# Nanobody contacts on a DUF4303 domain protein

## The starting design

The starting design is a nanobody that lies across a helical stretch of its target, a DUF4303 domain-containing protein from Pseudomonadota. All structures and binding effects described here come from computation, not experiment.

Target: MNNSEFDILVNEINIAVTYSVKELFNNHTNEDFYYISLITSGEAHLPILSAWSYQKLHKLSNYDDQEAHFIKWSYADSPYTMYKNKFFHNVEKILESRDIKNMNERDLNSEFDFRINAMVDAMHQADMNGVFGLGESRLNLLINVEVMPPDITNVIRAKKLNPKNSKILPRWIEEAGEEY

Starting nanobody: QVQLVESGGGLVQAGGSLRLACIASGRHLRNLITAWFRQAPGKEREFVAAISYGGLNIYYGESVKGRFTISRDNAKNTVYLQMNRLKPEDTAVYFCAADWVPFWYARDEKYYDFWGQGTQVTVSS

Backbone model:
Amino acid sequence: MNNSEFDILVNEINIAVTYSVKELFNNHTNEDFYYISLITSGEAHLPILSAWSYQKLHKLSNYDDQEAHFIKWSYADSPYTMYKNKFFHNVEKILESRDIKNMNERDLNSEFDFRINAMVDAMHQADMNGVFGLGESRLNLLINVEVMPPDITNVIRAKKLNPKNSKILPRWIEEAGEEY
Amino acid sequence: QVQLVESGGGLVQAGGSLRLACIASGRHLRNLITAWFRQAPGKEREFVAAISYGGLNIYYGESVKGRFTISRDNAKNTVYLQMNRLKPEDTAVYFCAADWVPFWYARDEKYYDFWGQGTQVTVSS
């Protein structure tokens, strides 16, 4: 099967994620990030990238454990949410060129899978290139592709994208994961 | 599915105050964005305020900025709208709305699928 459109989308998302995360880490070298995720809707529109560090979590919760619990996994409360950042411009162009308004239900479902799978593959490739760090820091960082409203597929993708010995994945499943 | 119930509307004299509440129930309330909109008779629906799930990001409509305060109590799944220094122009049906929208689209009513039934606020001179 010739999948050049898929490979192009994967490549552009990988570039966007790579540069976004490198910029984030370079600007915040004293912070320990525990969450980085691509967030999209049930229509798989242009994803946003969001992230949290423990330092920012504790500061913005005023060092209150209960308040921290409410925002710990909230992409929308994060100061590092990157809506329409400069690195996603080419991704946006590709997605806009794929007119979904005239698709029937079967084609919409196929397009959703196409886009979600491209996001997952791009995150995986970035991980293999060391973008999210190595060793202990990687084991304490959750990466994901999340669809809102959330469902069990967000847990499935988290398990696929993170090491089996991840130290943070079990905590995310307990605190934010959906049950089947 | 999210279900929203508003309360706290009523009649108040100009210069007075009211506090509206929006109670959410349902599954997957984490990451829910909540907003207030209002509609006066014969007018288009107007954005009033929006708040992120953790309360760290807030938008206000220009006509209410400095007079209204949106807040939330996640232990009660409740979002509040404190309305101070009320004017006759604030008279409207106030609607609570919620969804998992990107927060920067939170002012746009088209991104919200879940709405309460509305509560009437009447400000008399």
């Amino acid at each position: 099967m010739n999948n050049s459109e898929f490979d192009i989308l994967v490549n552009e998302i990988n570039i966007a994620v790579t540069y976004s995360v490198k910029e984030l880490f370079n600007n915040h070298t004293n912070e320990d990030f525990y969450y980085i995720s691509l967030i999209t809707s049930g229509e798989a529109h242009l994803p946003i990238l969001s992230a949290w560090s423990y330092q920012k979590l504790h500061k913005l919760s005023n060092y209150d454990d209960q308040e921290a619990h409410f925002i710990k996994w909230s992409y929308a409360d994060s100061p590092y949410t990157m809506y329409k950042n400069k690195f996603f411009h080419n991704v946006e162009k590709i997605l806009e060129s794929r007119d979904i308004k005239n698709m029937n239900e079967r084609d919409l479902n196929s397009e959703f899978d196409f886009r979600i799978n491209a996001m997952v593959d791009a995150m995986h490739q970035a991980d293999m290139n060391g973008v999210f760090g190595l060793g202990e820091s990687r084991l304490n960082l959750l990466i994901n592709v999340e669809v809102m409203p959330p469902d069990i597929t967000n847990v499935i993708r988290a398990k696929k994208l993170n090491p089996k010995n991840s130290k943070i994945l079990p905590r995310w499943i307990e605190e934010a994961g959906e049950e089947y | 599915q999210v279900q929203l119930v508003e309360s706290g509307g009523g009649l108040v004299q100009a210069g007075g105050s009211l506090r509206l509440a929006c109670i959410a129930s349902g599954r997957h309330l984490r990451n829910l964005i909540t907003a207030w909109f209002r509609q006066a008779p014969g007018k288009e629906r107007e954005f009033v305020a929006a708040i992120s799930y953790g309360g760290l990001n807030i938008y206000y409509g220009e006509s209410v900025k400095g007079r209204f305060t949106i807040s939330r109590d996640n232990a009660k799944n409740t979002v509040y709208l404190q309305m101070n220094r009320l004017k006759p122009e604030d008279t409207a049906v106030y609607f609570c709305a919620a969804d998992w929208v990107p927060f920067w689209y939170a002012r746009d009513e088209k991104y919200y699928d879940f709405w309460g039934q509305g509560t009437q606020v009447t400000v008399s001179s």

Residues are numbered sequentially along each chain, not by an antibody scheme. The binder's CDR2 loop gathers around target Ala76 and Asp77. CDR1 reaches target Ser74, Tyr75 and Glu175, while CDR3 lays aromatic rings against target Ile48, Tyr83 and Met148 to Pro150. Each mutant is built on, and compared with, the running best.

## The CDR3 base and the approach to target Asp77

D99G removes a CDR3 aspartate that has no persistent contact with the target. The swap is predicted to be neutral and is not kept. Glycine makes no contact either, so this side chain seems to matter little.

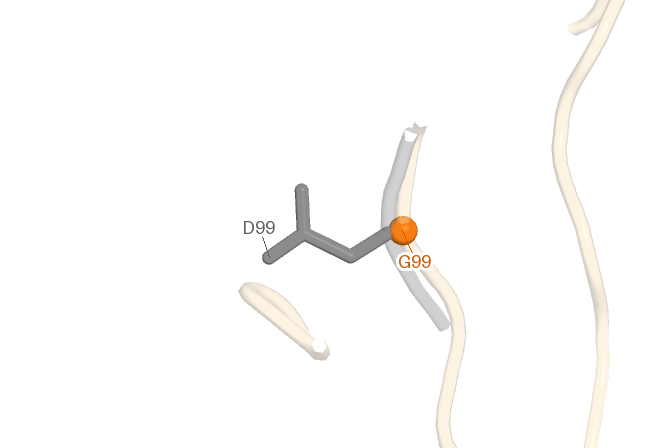
D99G, with no target residue near enough to draw; close-ups show the old side chain in gray, the new in orange and target residues in blue. Each close-up shows one of several predicted models, with close polar atoms joined by dashes; the text counts only contacts that most of the models share.

S52E replaces a CDR2 serine that rests against target Ala76 and hydrogen-bonds to Asp77. Predicted affinity is far lower. The mutant has no reliable pose, plausibly because glutamate is too long for the site and brings a negative charge up to Asp77.

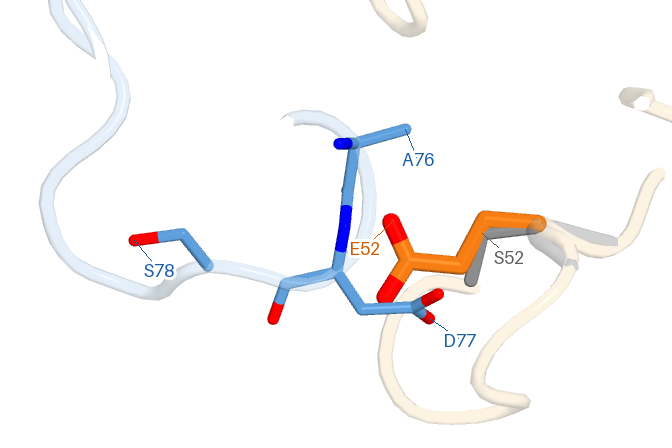
S52E, laid onto the earlier pose, with target Ala76, Asp77 and Ser78.

L56V shortens a CDR2 leucine whose side chain meets target Leu60, Ile71 and Asp77 and whose backbone bonds to Asp77. The swap is expected to hurt. No dependable pose emerges, and valine may fall short of the nonpolar patch.

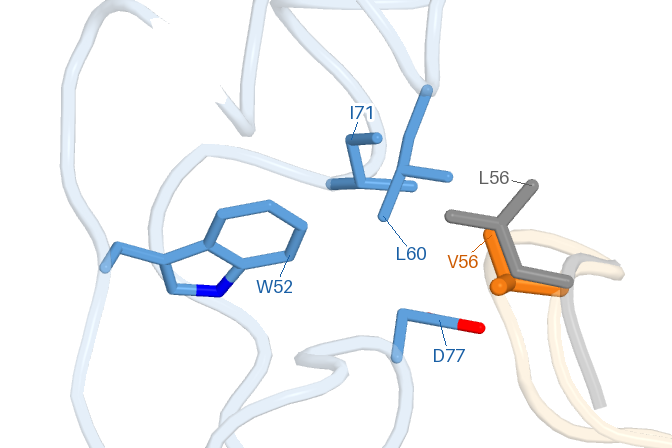
L56V with target Trp52, Leu60, Ile71 and Asp77.

G54P alters a CDR2 glycine that hydrogen-bonds to target Asp77 through its backbone. The mutant is a much poorer predicted binder. Its placement is uncertain, but proline lacks an amide hydrogen and restricts the backbone, either of which could undo that bond.

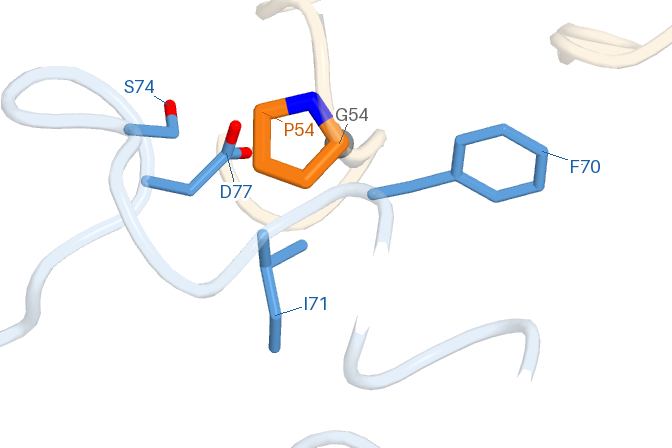
G54P, laid onto the earlier pose, with target Phe70, Ile71, Ser74 and Asp77.

R27D+G54R changes the same glycine along with a CDR1 arginine that only grazes target Glu179. The pair is predicted to be deleterious. Without a trustworthy pose or separate tests, neither swap can be blamed, though the result fits a CDR2 turn that needs glycine.

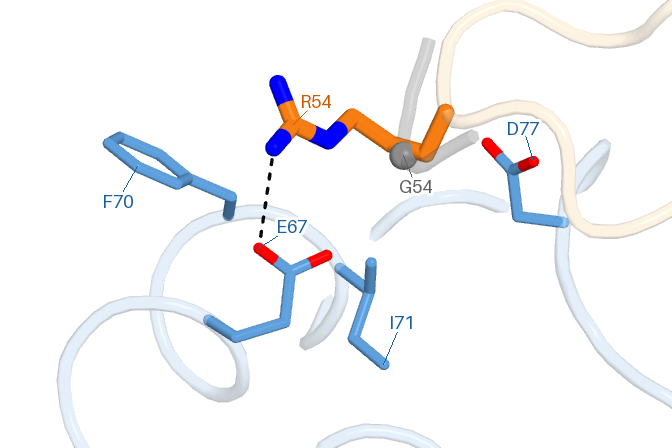
G54R with target Glu67, Phe70, Ile71 and Asp77.

## Contacts with target Tyr75 and Tyr83

N31I replaces a CDR1 asparagine that hydrogen-bonds to target Ser74 and lies against Tyr75. Predicted affinity falls sharply. The complex cannot be placed with confidence; isoleucine's side chain cannot hydrogen-bond, and its branching may fit badly here.

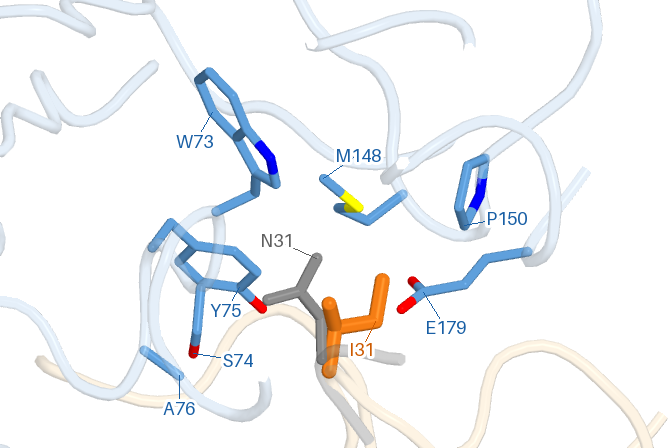
N31I with target Trp73, Ser74, Tyr75, Ala76, Met148, Pro150 and Glu179.

W104L exchanges the CDR3 tryptophan that covers target Ile48, Thr81 and Tyr83. This mutant is a poorer predicted binder. Its pose is unresolved, and leucine is probably too small to cover the same surface.

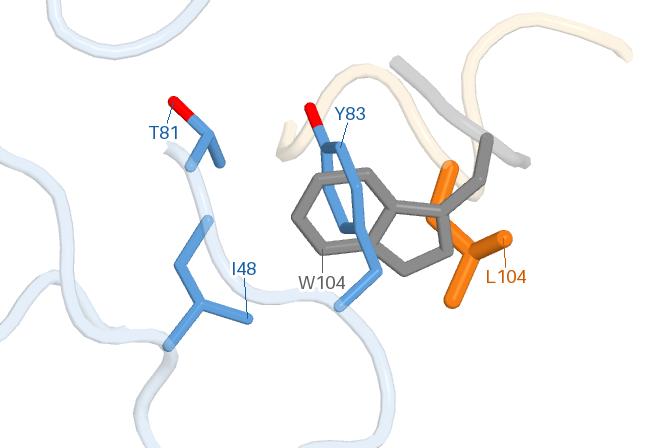
W104L with target Ile48, Thr81 and Tyr83.

## CDR2 and the far end of CDR3

S52R puts a positive charge in place of the serine that touches target Ala76 and bonds to Asp77. It is predicted to be strongly deleterious, and no reliable pose is found. Since glutamate and arginine both fare badly, the limit is more likely size than charge.

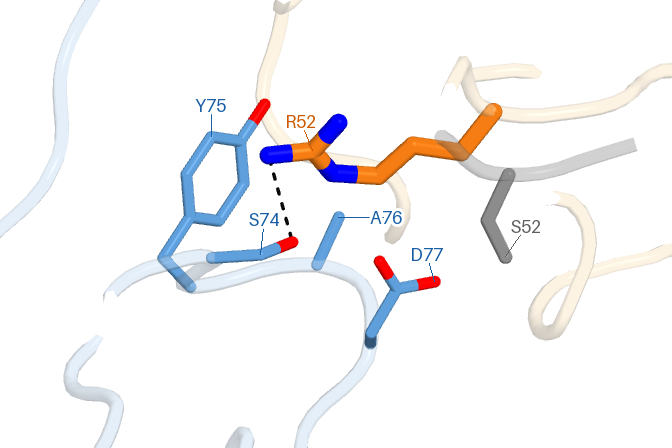
S52R with target Ser74, Tyr75, Ala76 and Asp77.

D113E lengthens a CDR3 aspartate that has no lasting target contact. The swap is predicted to be beneficial and joins the running best. Glutamate makes no steady contact either, so the interface does not explain the gain.

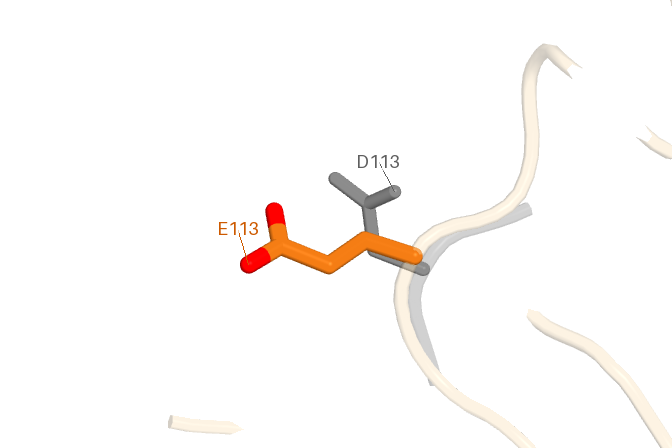
D113E, with no target residue near enough to draw.

N57S shrinks a CDR2 asparagine that hydrogen-bonds to the backbone of target Ala76. Predicted affinity is higher, and the swap is carried forward. Serine keeps the bond, perhaps making it with less bulk and less flexibility to give up.

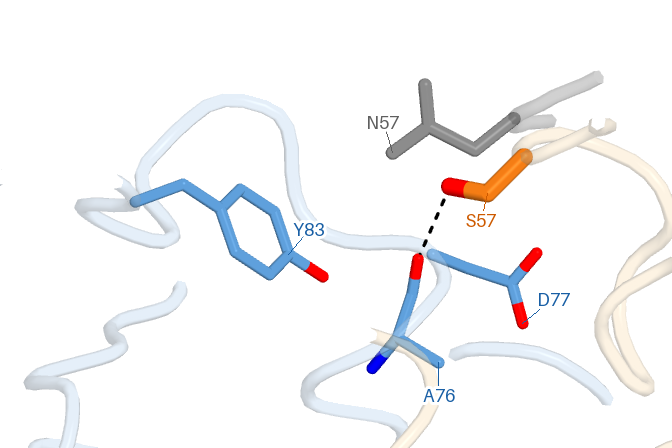
N57S with target Ala76, Asp77 and Tyr83.

L56I+Y111F changes the leucine beside target Leu60, Ile71 and Asp77, and a CDR3 tyrosine that brushes target Glu43 and His45. The combination is expected to hurt. Isoleucine retains the leucine's contacts, while phenylalanine has no steady partner. The altered branching or the missing hydroxyl could be responsible.

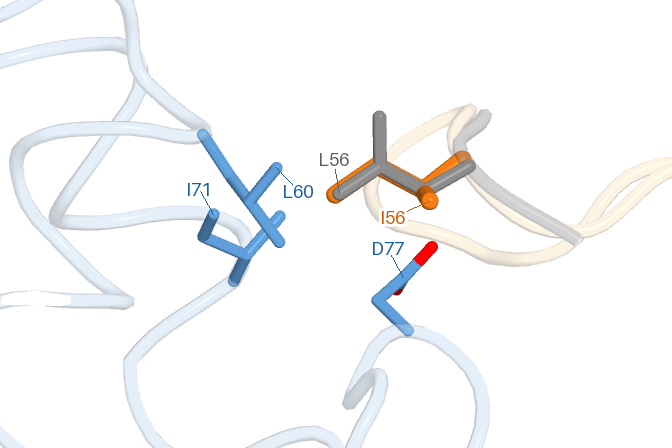
L56I with target Leu60, Ile71 and Asp77.

## CDR1 and CDR3 near target Ala76

H28Y+I33Y replaces two CDR1 residues that, in the running best, only skim the target: His28 at Glu178 and Ile33 at Ala76. Predicted affinity is much lower. Binder Tyr28 now meets target Pro150, Glu178 and Tyr180, and binder Tyr33 presses on Ala76. However, binder Ser52 loses its contact with Ala76, and binder Val101 its backbone bond to target Tyr75. The added bulk may displace central contacts that are worth more than the new ones.

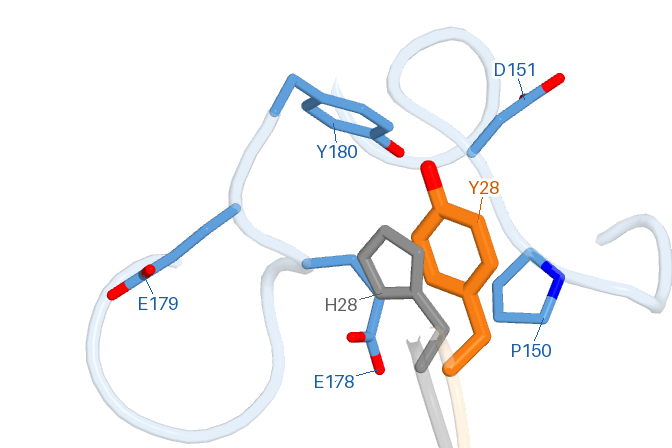
H28Y, with the old binder laid onto the new pose, beside target Pro150, Asp151, Glu178, Glu179 and Tyr180.

F103Y adds a hydroxyl to a CDR3 phenylalanine that, in the running best, lies against target Ala76 and bonds to Tyr75 through its backbone. The swap is predicted to be highly deleterious. Tyrosine gives up those contacts for target Tyr83, and binder Tyr53 leaves target Phe70. The original site may have no room or partner for a hydroxyl.

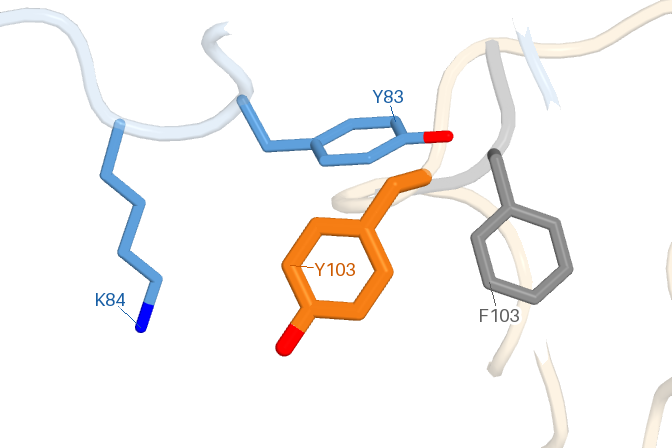
F103Y, with the old binder laid onto the new pose, beside target Tyr83 and Lys84.

## The patch at target Leu60 and Ile71

L56V is tried again, now alongside D113E and N57S, where the leucine still touches target Leu60, Ile71 and Asp77. This time the mutant is a far poorer predicted binder. The pose is again uncertain, consistent with valine having too little reach.

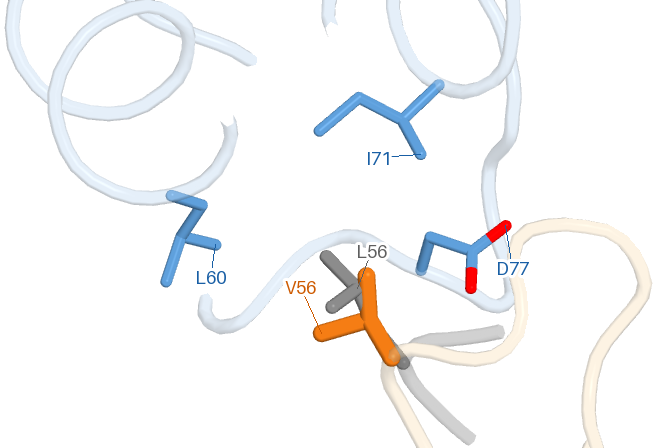
L56V with target Leu60, Ile71 and Asp77.

L56A cuts that leucine back to a methyl group. The swap is expected to hurt badly and yields no credible pose. Taken with valine, and more tentatively isoleucine, it suggests that the patch favors both the length and the shape of leucine.

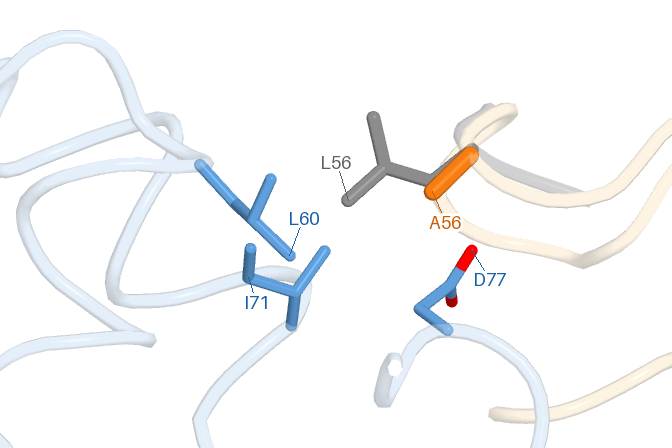
L56A with target Leu60, Ile71 and Asp77.

## CDR3 along target Tyr75 and His45

R30Q+F103L replaces a CDR1 arginine that bonds to the backbone of target Glu175 and touches Ala176, together with the phenylalanine at target Tyr75 and Ala76. Predicted affinity drops steeply. Glutamine makes only glancing contact, whereas leucine keeps the backbone bond and meets target Tyr75, Ala76 and Tyr83. This points toward the lost arginine bond, although the swaps are not tested separately.

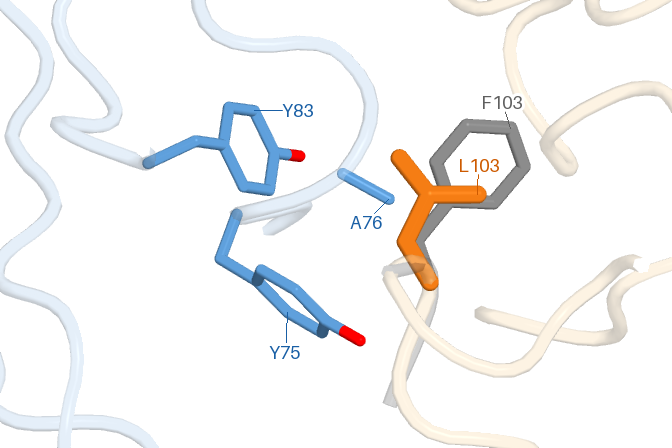
F103L with target Tyr75, Ala76 and Tyr83.

V101L+Y105K changes two CDR3 residues: a valine whose backbone bonds to target Tyr75, and a tyrosine that, in the running best, hydrogen-bonds to target His45. The pair is expected to help and becomes the running best. Leucine preserves the backbone bond, and lysine only brushes His45. These contacts do not account for the gain, and neither swap can be credited alone.

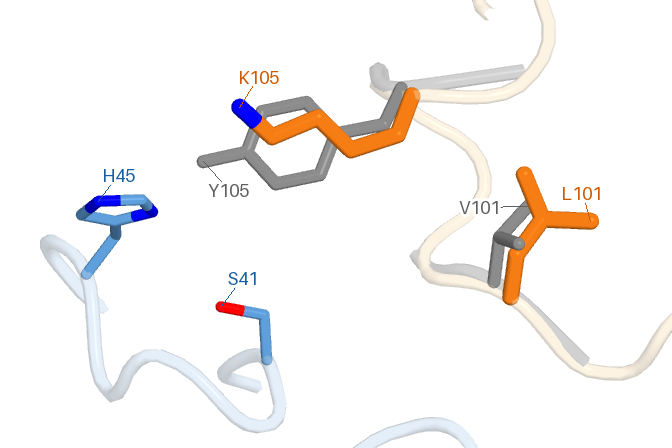
V101L+Y105K with target Ser41 and His45.

F103Y is repeated in this new CDR3, where the phenylalanine lies against target Tyr75 and Ala76 and keeps its backbone bond to Tyr75. Predicted affinity is again far lower. The pose shifts, and the tyrosine moves to target His45. Binder His28, Ile33 and Trp100 gain contacts with target Pro150, Ala76 and Tyr75, respectively. Meanwhile, binder Arg30, Trp100 and Pro102 lose theirs with target Glu175, Pro150 and Ser41. As before, the hydroxyl appears to drive the ring from its site.

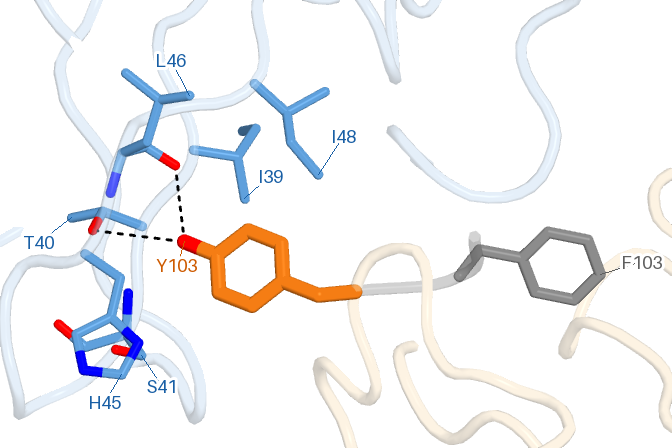
F103Y, with the old binder laid onto the new pose, beside target Ile39, Thr40, Ser41, His45, Leu46 and Ile48.

## The final complex

The best design overall carries N57S+V101L+Y105K+D113E. It is a far better predicted binder than the starting nanobody, although confidence in its modelled interface is only moderate.

Final nanobody: QVQLVESGGGLVQAGGSLRLACIASGRHLRNLITAWFRQAPGKEREFVAAISYGGLSIYYGESVKGRFTISRDNAKNTVYLQMNRLKPEDTAVYFCAADWLPFWKARDEKYYEFWGQGTQVTVSS

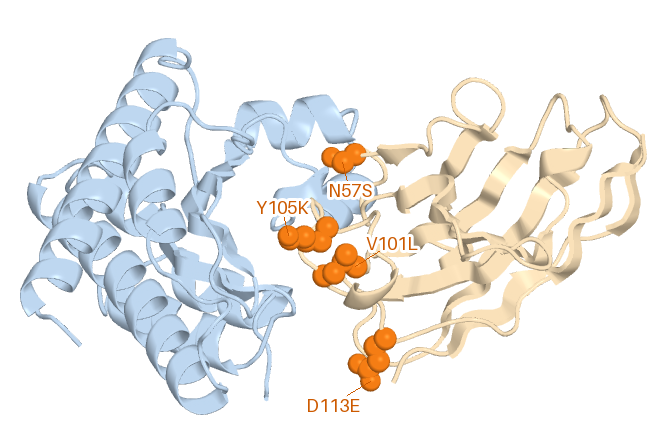
The final complex, with the target in pale blue, the binder in pale orange and side chains that differ from the start as orange spheres.

## What this target wants from a binder

The predictions favor a compact CDR2 turn around target Ala76 and Asp77. Binder positions 52 and 57 suit small, hydrogen-bonding serines, while the backbones of Gly54, Gly55 and Leu56 bond to Asp77. Position 56 favors leucine against target Leu60 and Ile71.

In CDR3, the modelled interface rests on backbone bonds from positions 101 and 103 to target Tyr75 and on large nonpolar rings. Binder Phe103 sits at target Tyr75 and Ala76, Trp104 at Ile39, Ile48, Tyr75 and Tyr83, and Trp100 at Pro149 and Pro150. In CDR1, the predictions favor polar Asn31 and, less certainly, Arg30 reaching the target's Glu175 backbone. Binder Glu113 and the Leu101 and Lys105 pair are also favored, for reasons the contacts leave open.

The changes to avoid, by these predictions, are long charged side chains at binder position 52, proline at 54, shorter residues at 56, isoleucine at 31, tyrosine at 103 and leucine at 104. Paired tyrosines at 28 and 33 are also disfavored, which suggests that new contacts do not pay when they cost the hold on target Tyr75 and Ala76.